# Designing a nanobody against a MarR family regulator

A helical lysine stands out at this site on a MarR family transcription regulator, because the starting nanobody both leans on it and hydrogen-bonds to it. Beside it runs the target's N-terminal strand.

Target sequence: MTKTTDLSELPPSAKYVYHVLANEDDGQLTRSELIEETDLPERTIDEALDTLKNRDYVLTSRKSGDLRQVVCSIRDHPDT

Starting nanobody: QVQLVESGGGLVQAGDSLRLSCAASGRTSSRFSMGWFRQALGKEREFVAVITGSGGSTYYTDSVKGRFTISRDNAKNTVYLQMNSLKPEDTAVYYCARLVLLRVDSDGIEIVVDYWGQGTQVTVSS

Modelled complex:
């Protein structure tokens, strides 16, 4: 019934990236959209995404219809 | 960054009331949902009450409904938990939490926490 995920040990940039993704209706943005929304340096975004991916909180994939774009998505992994 | 400081815990008798406070400082705003969790000795931390940022909607775990009330004072960046009709089963360390996600649907409640307070002990003797 109640699911709680704890991000407290993550770096501030990773928490912020997760927050931005979580507030999207479908839980996803392209990497380019993340950079624009957060106004964080590209390297900071990549490090935050790596941190989130290593913890299975986020996954990335190529966008259907434009493989040059990377889509970053909230992963519903801990429930399974 | 963000600091959450709880206060108001203590030792009381069954049936008594207590009011917990959580002062938030740093990079935070009234748009963030907030919550209270508790952890009894030997148990996992559990959700108690949450309050949304925008609408101020509240949700409670079943065992506290009708007895506990969460509220917030946005001018003071403070969240409260009014605990009435306390029972020995309410004995726990109570933690304030800032939520980056609060989703409520027919399947349940999903919570994601990015900051915790240090906790305040509440002990209810019979």
């Amino acid at each position: 019934m109640t699911k709680t995920t704890d991000l407290s040990e993550l770096p501030p940039s990773a928490k912020y990236v997760y927050h931005v993704l979580a507030n999207e209706d479908d839980g996803q943005l392209t990497r380019s959209e993340l950079i624009e929304e957060t106004d964080l340096p590209e390297r900071t975004i990549d490090e935050a995404l790596d941190t989130l991916k290593n913890r299975d909180y986020v996954l990335t994939s190529r966008k259907s219809g434009d493989l040059r774009q990377v889509v970053c998505s909230i992963r519903d992994h801990p429930d399974t | 960054q963000v600091q959450l400081v709880e206060s108001g815990g203590g030792l009381v008798q069954a049936g008594d009331s207590l009011r917990l406070s959580c002062a938030a400082s740093g990079r935070t705003s009234s748009r963030f949902s907030m919550g209270w969790f508790r952890q009894a000795l030997g148990k996992e931390r559990e959700f108690v009450a949450v309050i949304t940022g925008s609408g101020g909607s509240t949700y409670y775990t079943d065992s506290v409904k009708g007895r506990f009330t969460i509220s917030r004072d946005n001018a003071k960046n403070t969240v409260y938990l009014q605990m009435n009709s306390l029972k020995p089963e309410d004995t726990a360390v109570y933690y304030c939490a800032r939520l980056v996600l609060l989703r409520v649907d027919s399947d349940g409640i999903e919570i994601v926490v990015d900051y915790w307070g240090q906790g305040t002990q509440v002990t209810v003797s019979s």

All structures and binding changes here are computed, and none is confirmed by measurement. Numbering runs sequentially along each chain and follows no antibody scheme.

The binder's CDR3 loop pairs backbone to backbone with the target's M1, K3, T5 and L7, and reaches the helix at K15 (that lysine), Y18 and H19. Every swap is on the binder and is made on the reference, the best design so far, beginning with the starting nanobody.

1. V112Y and D114N change CDR3, where V112 rests against the target's T5, L7 and Y18, and D114 contacts K15, hydrogen-bonding through its backbone. This binder should bind much less avidly than the reference. The model cannot place it reliably. Tyrosine may crowd the valine's space, but neither swap is isolated.

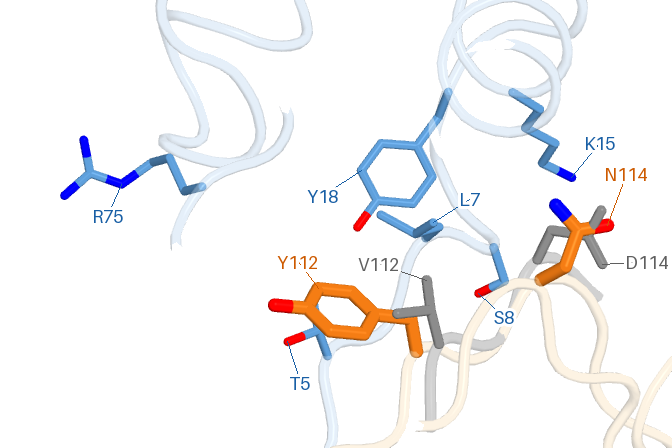
V112Y and D114N near target T5, L7, K15 and Y18, with old side chains gray, new ones orange and target residues blue. These views use one predicted model apiece and draw its polar contacts as dashes; only those that persist from model to model count as bonds in the text.

2. R103P replaces a CDR3 arginine that grazes the target's A22. Predicted affinity decreases relative to the reference. No dependable binding position emerges. Since the arginine contributes little contact, proline's restriction of the loop backbone is a plausible cause.

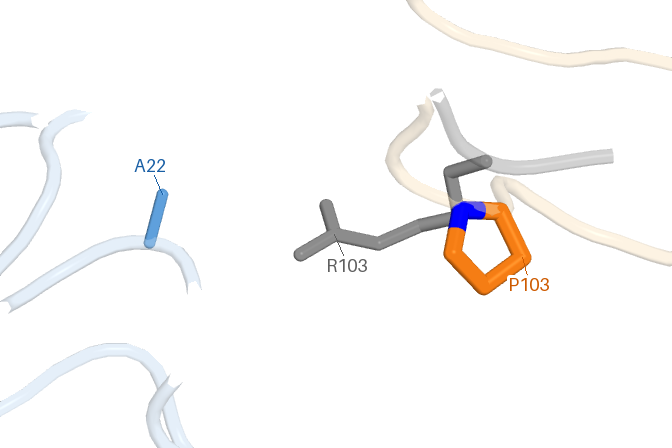
R103P near target A22, with the variant overlaid on the earlier pose.

3. D107I and V113T alter CDR3, where D107 brushes the target's M1 and V113 pairs its backbone with T5 and L7. This form is predicted to grip less tightly. Its placement is uncertain, leaving no contacts to explain the loss.

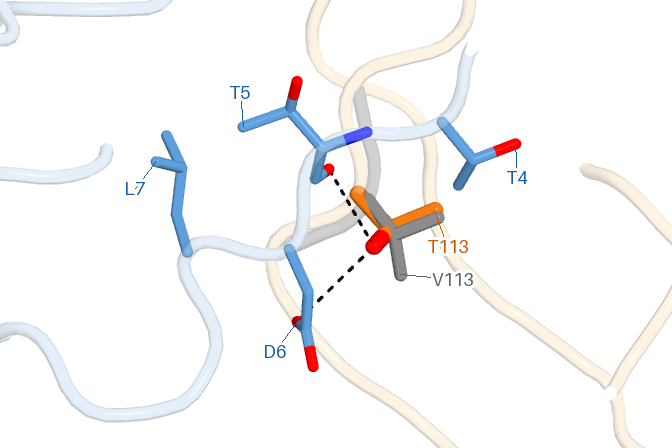
V113T beside target T4, T5, D6 and L7.

4. D114F replaces the CDR3 aspartate lying against the target's K15. The binder should bind much more avidly, and it becomes the reference. F114 keeps the backbone hydrogen bond to K15 and nestles among L7, K15, Y18 and H19. Burying a ring against these side chains, including the lysine's hydrocarbon stem, probably gains more than a negative charge offers here. Elsewhere, binder L102 picks up target P78, and binder E110 picks up K3.

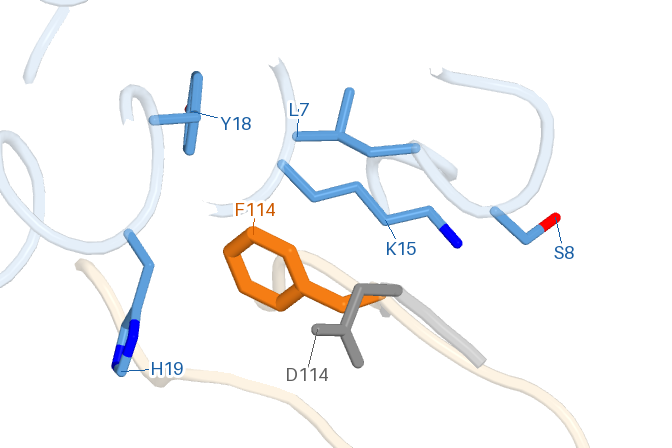
D114F among target L7, K15, Y18 and H19.

5. V112F enlarges the CDR3 valine that touches the target's L7 and Y18. Computed affinity falls sharply, so valine stays. F112 adds contacts with T5 and Y57, while binder L102 and R103 lose the target's P78. The ring may push the loop out of position, a reminder that extra contact need not mean better fit.

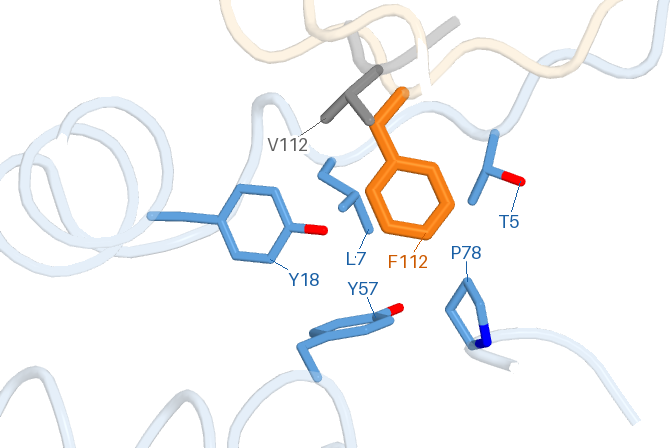
V112F with target T5, L7, Y18, Y57 and P78.

6. V112T and F114D put polar side chains into CDR3, where V112 meets the target's L7 and Y18, and F114 meets those plus K15 and H19. The modelled grip is much looser. T112 keeps the valine's partners and adds T5, but D114 reaches only K15. Losing the ring could explain the drop, leaving threonine's effect unknown.

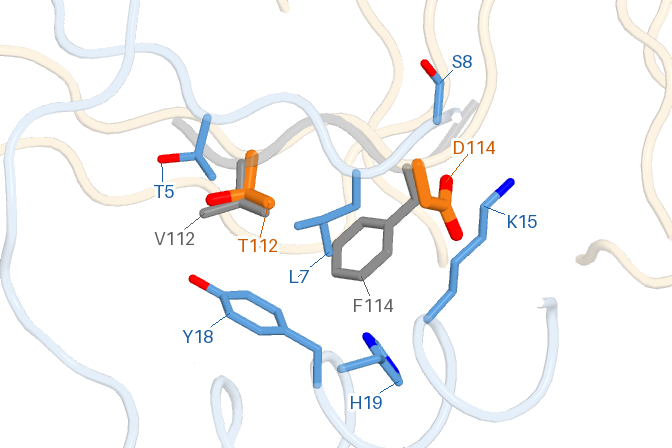
V112T and F114D near target L7, K15, Y18 and H19.

7. R31I and F114D replace a CDR1 arginine skimming the target's H19 and N23, and the ring seated against the helix. This binder should bind far less avidly. I31 makes no lasting contact, and D114 again touches only K15. A new salt bridge from binder R103 to target D76 apparently cannot compensate.

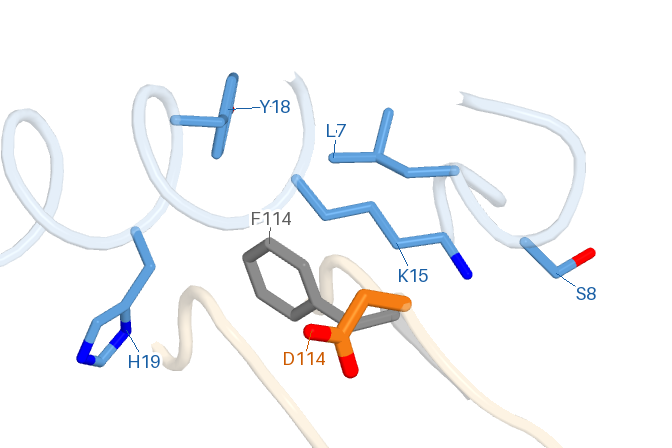
F114D beside target L7, K15, Y18 and H19.

8. I109S and E110Y change the CDR3 strand, where I109 pairs with the target's M1 and K3 and leans on T2, and E110 lies along K3. Predicted affinity declines. S109 keeps the backbone bonds but loses T2, while Y110 retains K3 and adds P78. Less packing, or losing a negative charge beside a lysine, could be responsible.

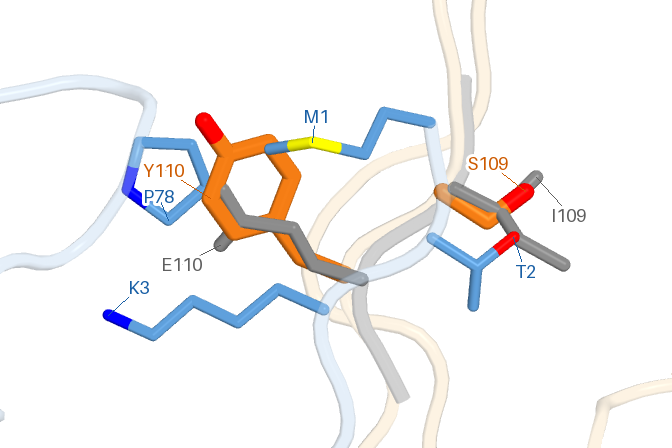
I109S and E110Y with target M1, T2, K3 and P78.

9. F32L and I111L affect a CDR1 ring touching the target's H19 and a CDR3 residue paired with K3 and T5. This form is expected to grip much less tightly. Both leucines preserve those contacts, so the cause is unclear. Isoleucine, which branches close to the backbone, generally favors strands more than leucine does.

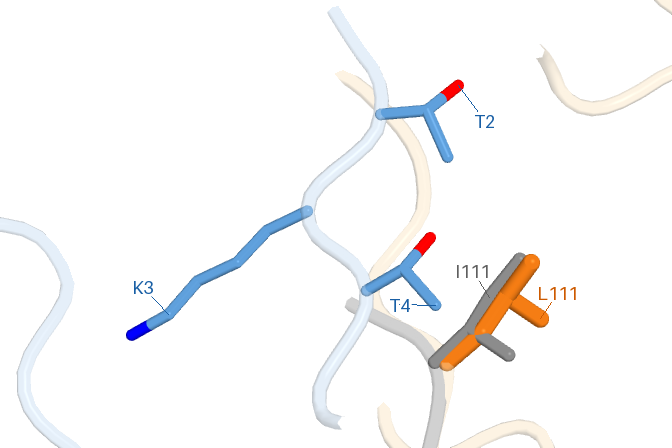
I111L beside target T2, K3 and T4.

10. E110W and V113S replace the CDR3 glutamate against the target's K3 and the valine paired with T5 and L7. The binder should bind far less avidly. The model finds no convincing arrangement. Serine may weaken the strand, or tryptophan may be too bulky.

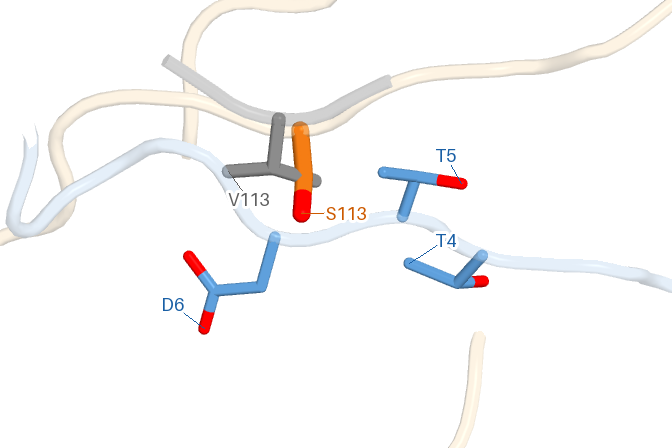
V113S near target T4, T5 and D6, with the variant overlaid on the earlier pose.

11. V100I and I109Y enlarge two CDR3 residues: V100 is just within reach of the target's H19 and A22, and I109 pairs with M1 and K3 while touching T2. Computed affinity drops steeply. I100 settles against H19, and Y109 keeps the backbone bonds but loses T2. As with serine here, that lost packing may matter, though neither swap is isolated.

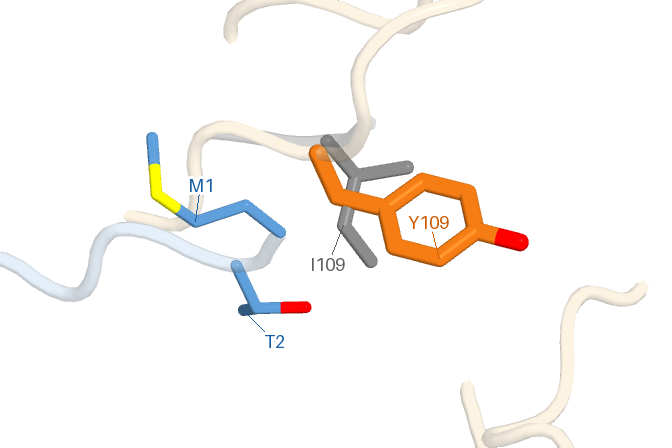
I109Y beside target M1 and T2.

12. I109S and V113M replace CDR3 residues that pair with the target's strand, at M1 and K3 and at T5 and L7 respectively. The predicted grip is much weaker. The binder docks differently, with M113 bonding to the backbone of target L59 and S109 brushing S61 and R62. Removing both branched side chains may destabilize the original pairing.

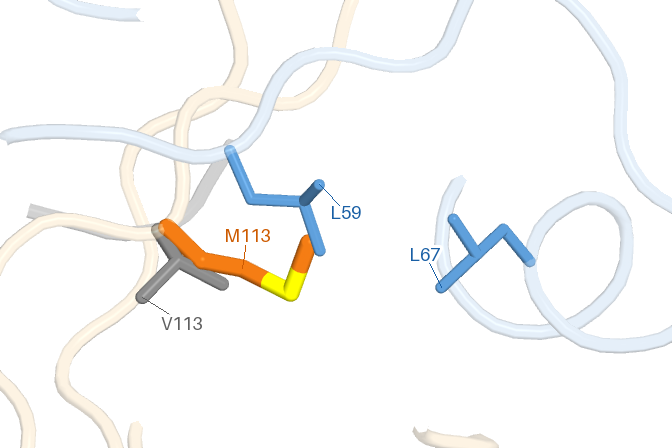
V113M near target L59 and L67, with the old binder overlaid on the new pose.

13. L99V shortens a CDR3 leucine that has no persistent contact with the target. This binder should bind much less avidly. V99 also stays clear of the target, so contacts do not explain the result. An effect on loop shape is possible.

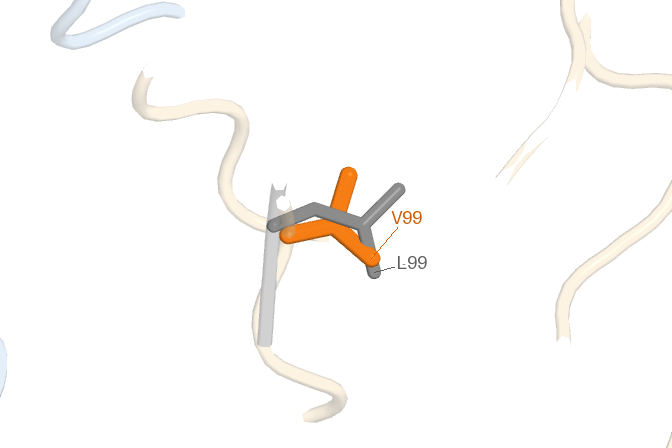
L99V, with no target residue close enough to draw.

14. T28W puts a large ring in place of a CDR1 threonine that does not engage the target. Predicted affinity decreases. W28 finds no partner either, and although binder V100 now rests on target A22, nothing in the contacts accounts for the loss.

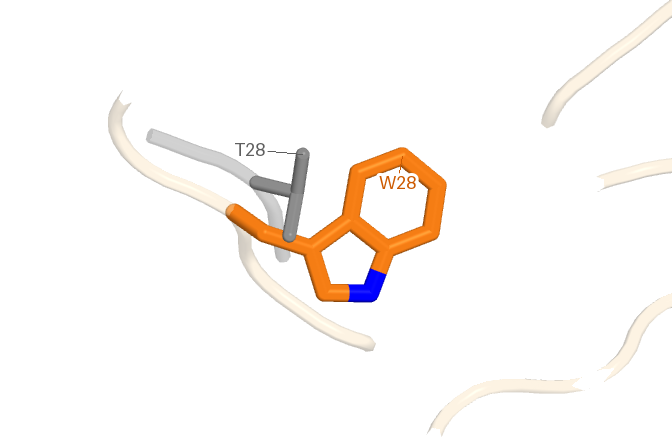
T28W, with no target residue near enough to show.

15. R98N and L99V change the base of CDR3, where neither residue holds on to the target. This form is predicted to grip more tightly and becomes the reference, carrying both swaps alongside F114. N98 remains out of contact, V99 grazes the target's H19, and binder V100 settles against H19 and A22. Because L99V alone fares badly, N98 seems to make the difference, perhaps by reseating the loop. Whether it would help without V99 is untested.

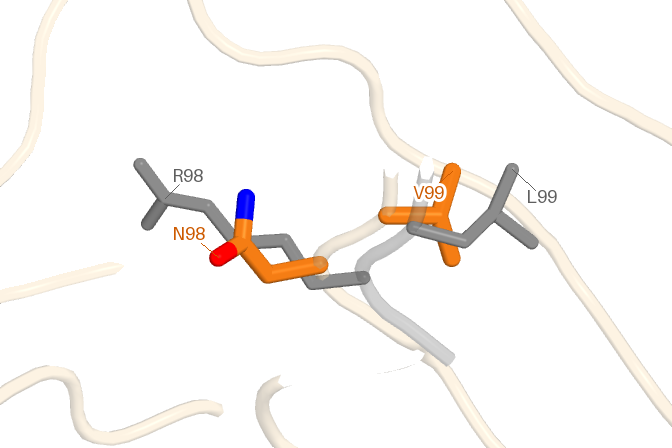
R98N and L99V, with no target residue close enough to draw.

16. V112I and V113P alter the CDR3 valines that respectively touch the target's L7 and Y18 and pair with T5 and L7. The binder should bind far less avidly. It cannot be positioned with confidence. Proline lacks the backbone NH used in strand pairing, making it the likelier cause, though isoleucine may contribute.

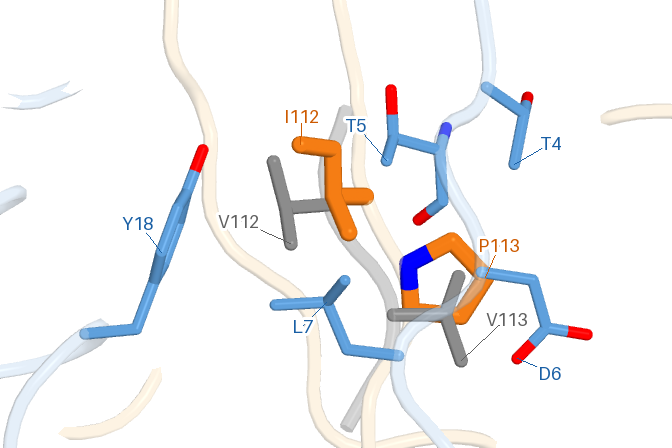
V112I and V113P near target T5, L7 and Y18, with the variant overlaid on the earlier pose.

17. F114Y adds a hydroxyl to the CDR3 ring lying among the target's L7, K15, Y18 and H19. Computed affinity falls sharply. Y114 keeps the backbone hydrogen bond but loses Y18, and binder V100 loses H19 and A22. The hydroxyl probably fits poorly, shifting both ring and loop.

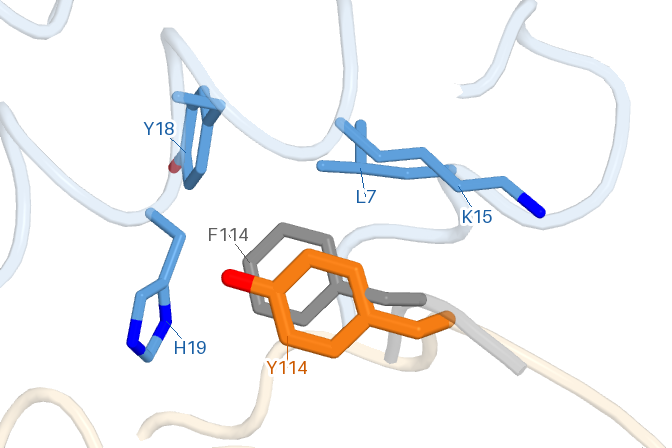
F114Y among target L7, K15, Y18 and H19.

The best design overall is design 15, which carries R98N, L99V and D114F and is predicted to bind much more strongly than the starting nanobody.

Final nanobody: QVQLVESGGGLVQAGDSLRLSCAASGRTSSRFSMGWFRQALGKEREFVAVITGSGGSTYYTDSVKGRFTISRDNAKNTVYLQMNSLKPEDTAVYYCANVVLLRVDSDGIEIVVFYWGQGTQVTVSS

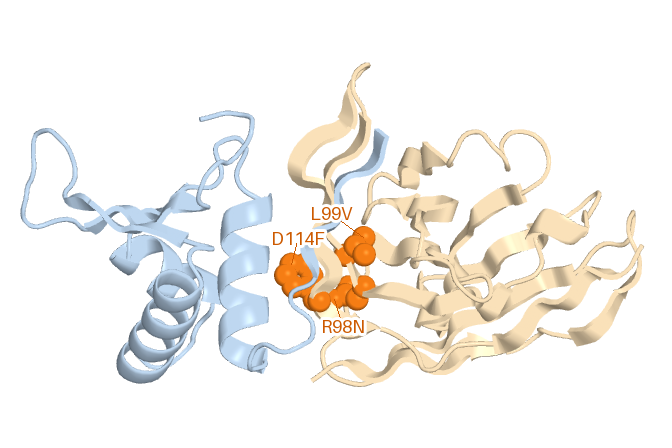
The final complex, with the target pale blue, the binder pale orange and side chains that differ from the start as orange spheres.

The predictions favor a binder that pairs with the target's N-terminal strand while covering the neighboring helix. Binder I109, I111 and V113 carry the pairing from target M1 to L7, and branched hydrophobic side chains appear to suit them, although the evidence comes from double swaps. Framework F47, F37 and W116 support it at target T2, T4 and D6.

At the helix, the clearest preference is for phenylalanine at binder position 114, against target L7, K15, Y18 and H19, with a compact valine at 112. Binder V100 covers target H19 and A22, apparently helped by N98 and V99 together. The predictions argue against aspartate or tyrosine at 114, aromatic bulk at 112, proline at 103 or in the paired strand, and V99 without N98.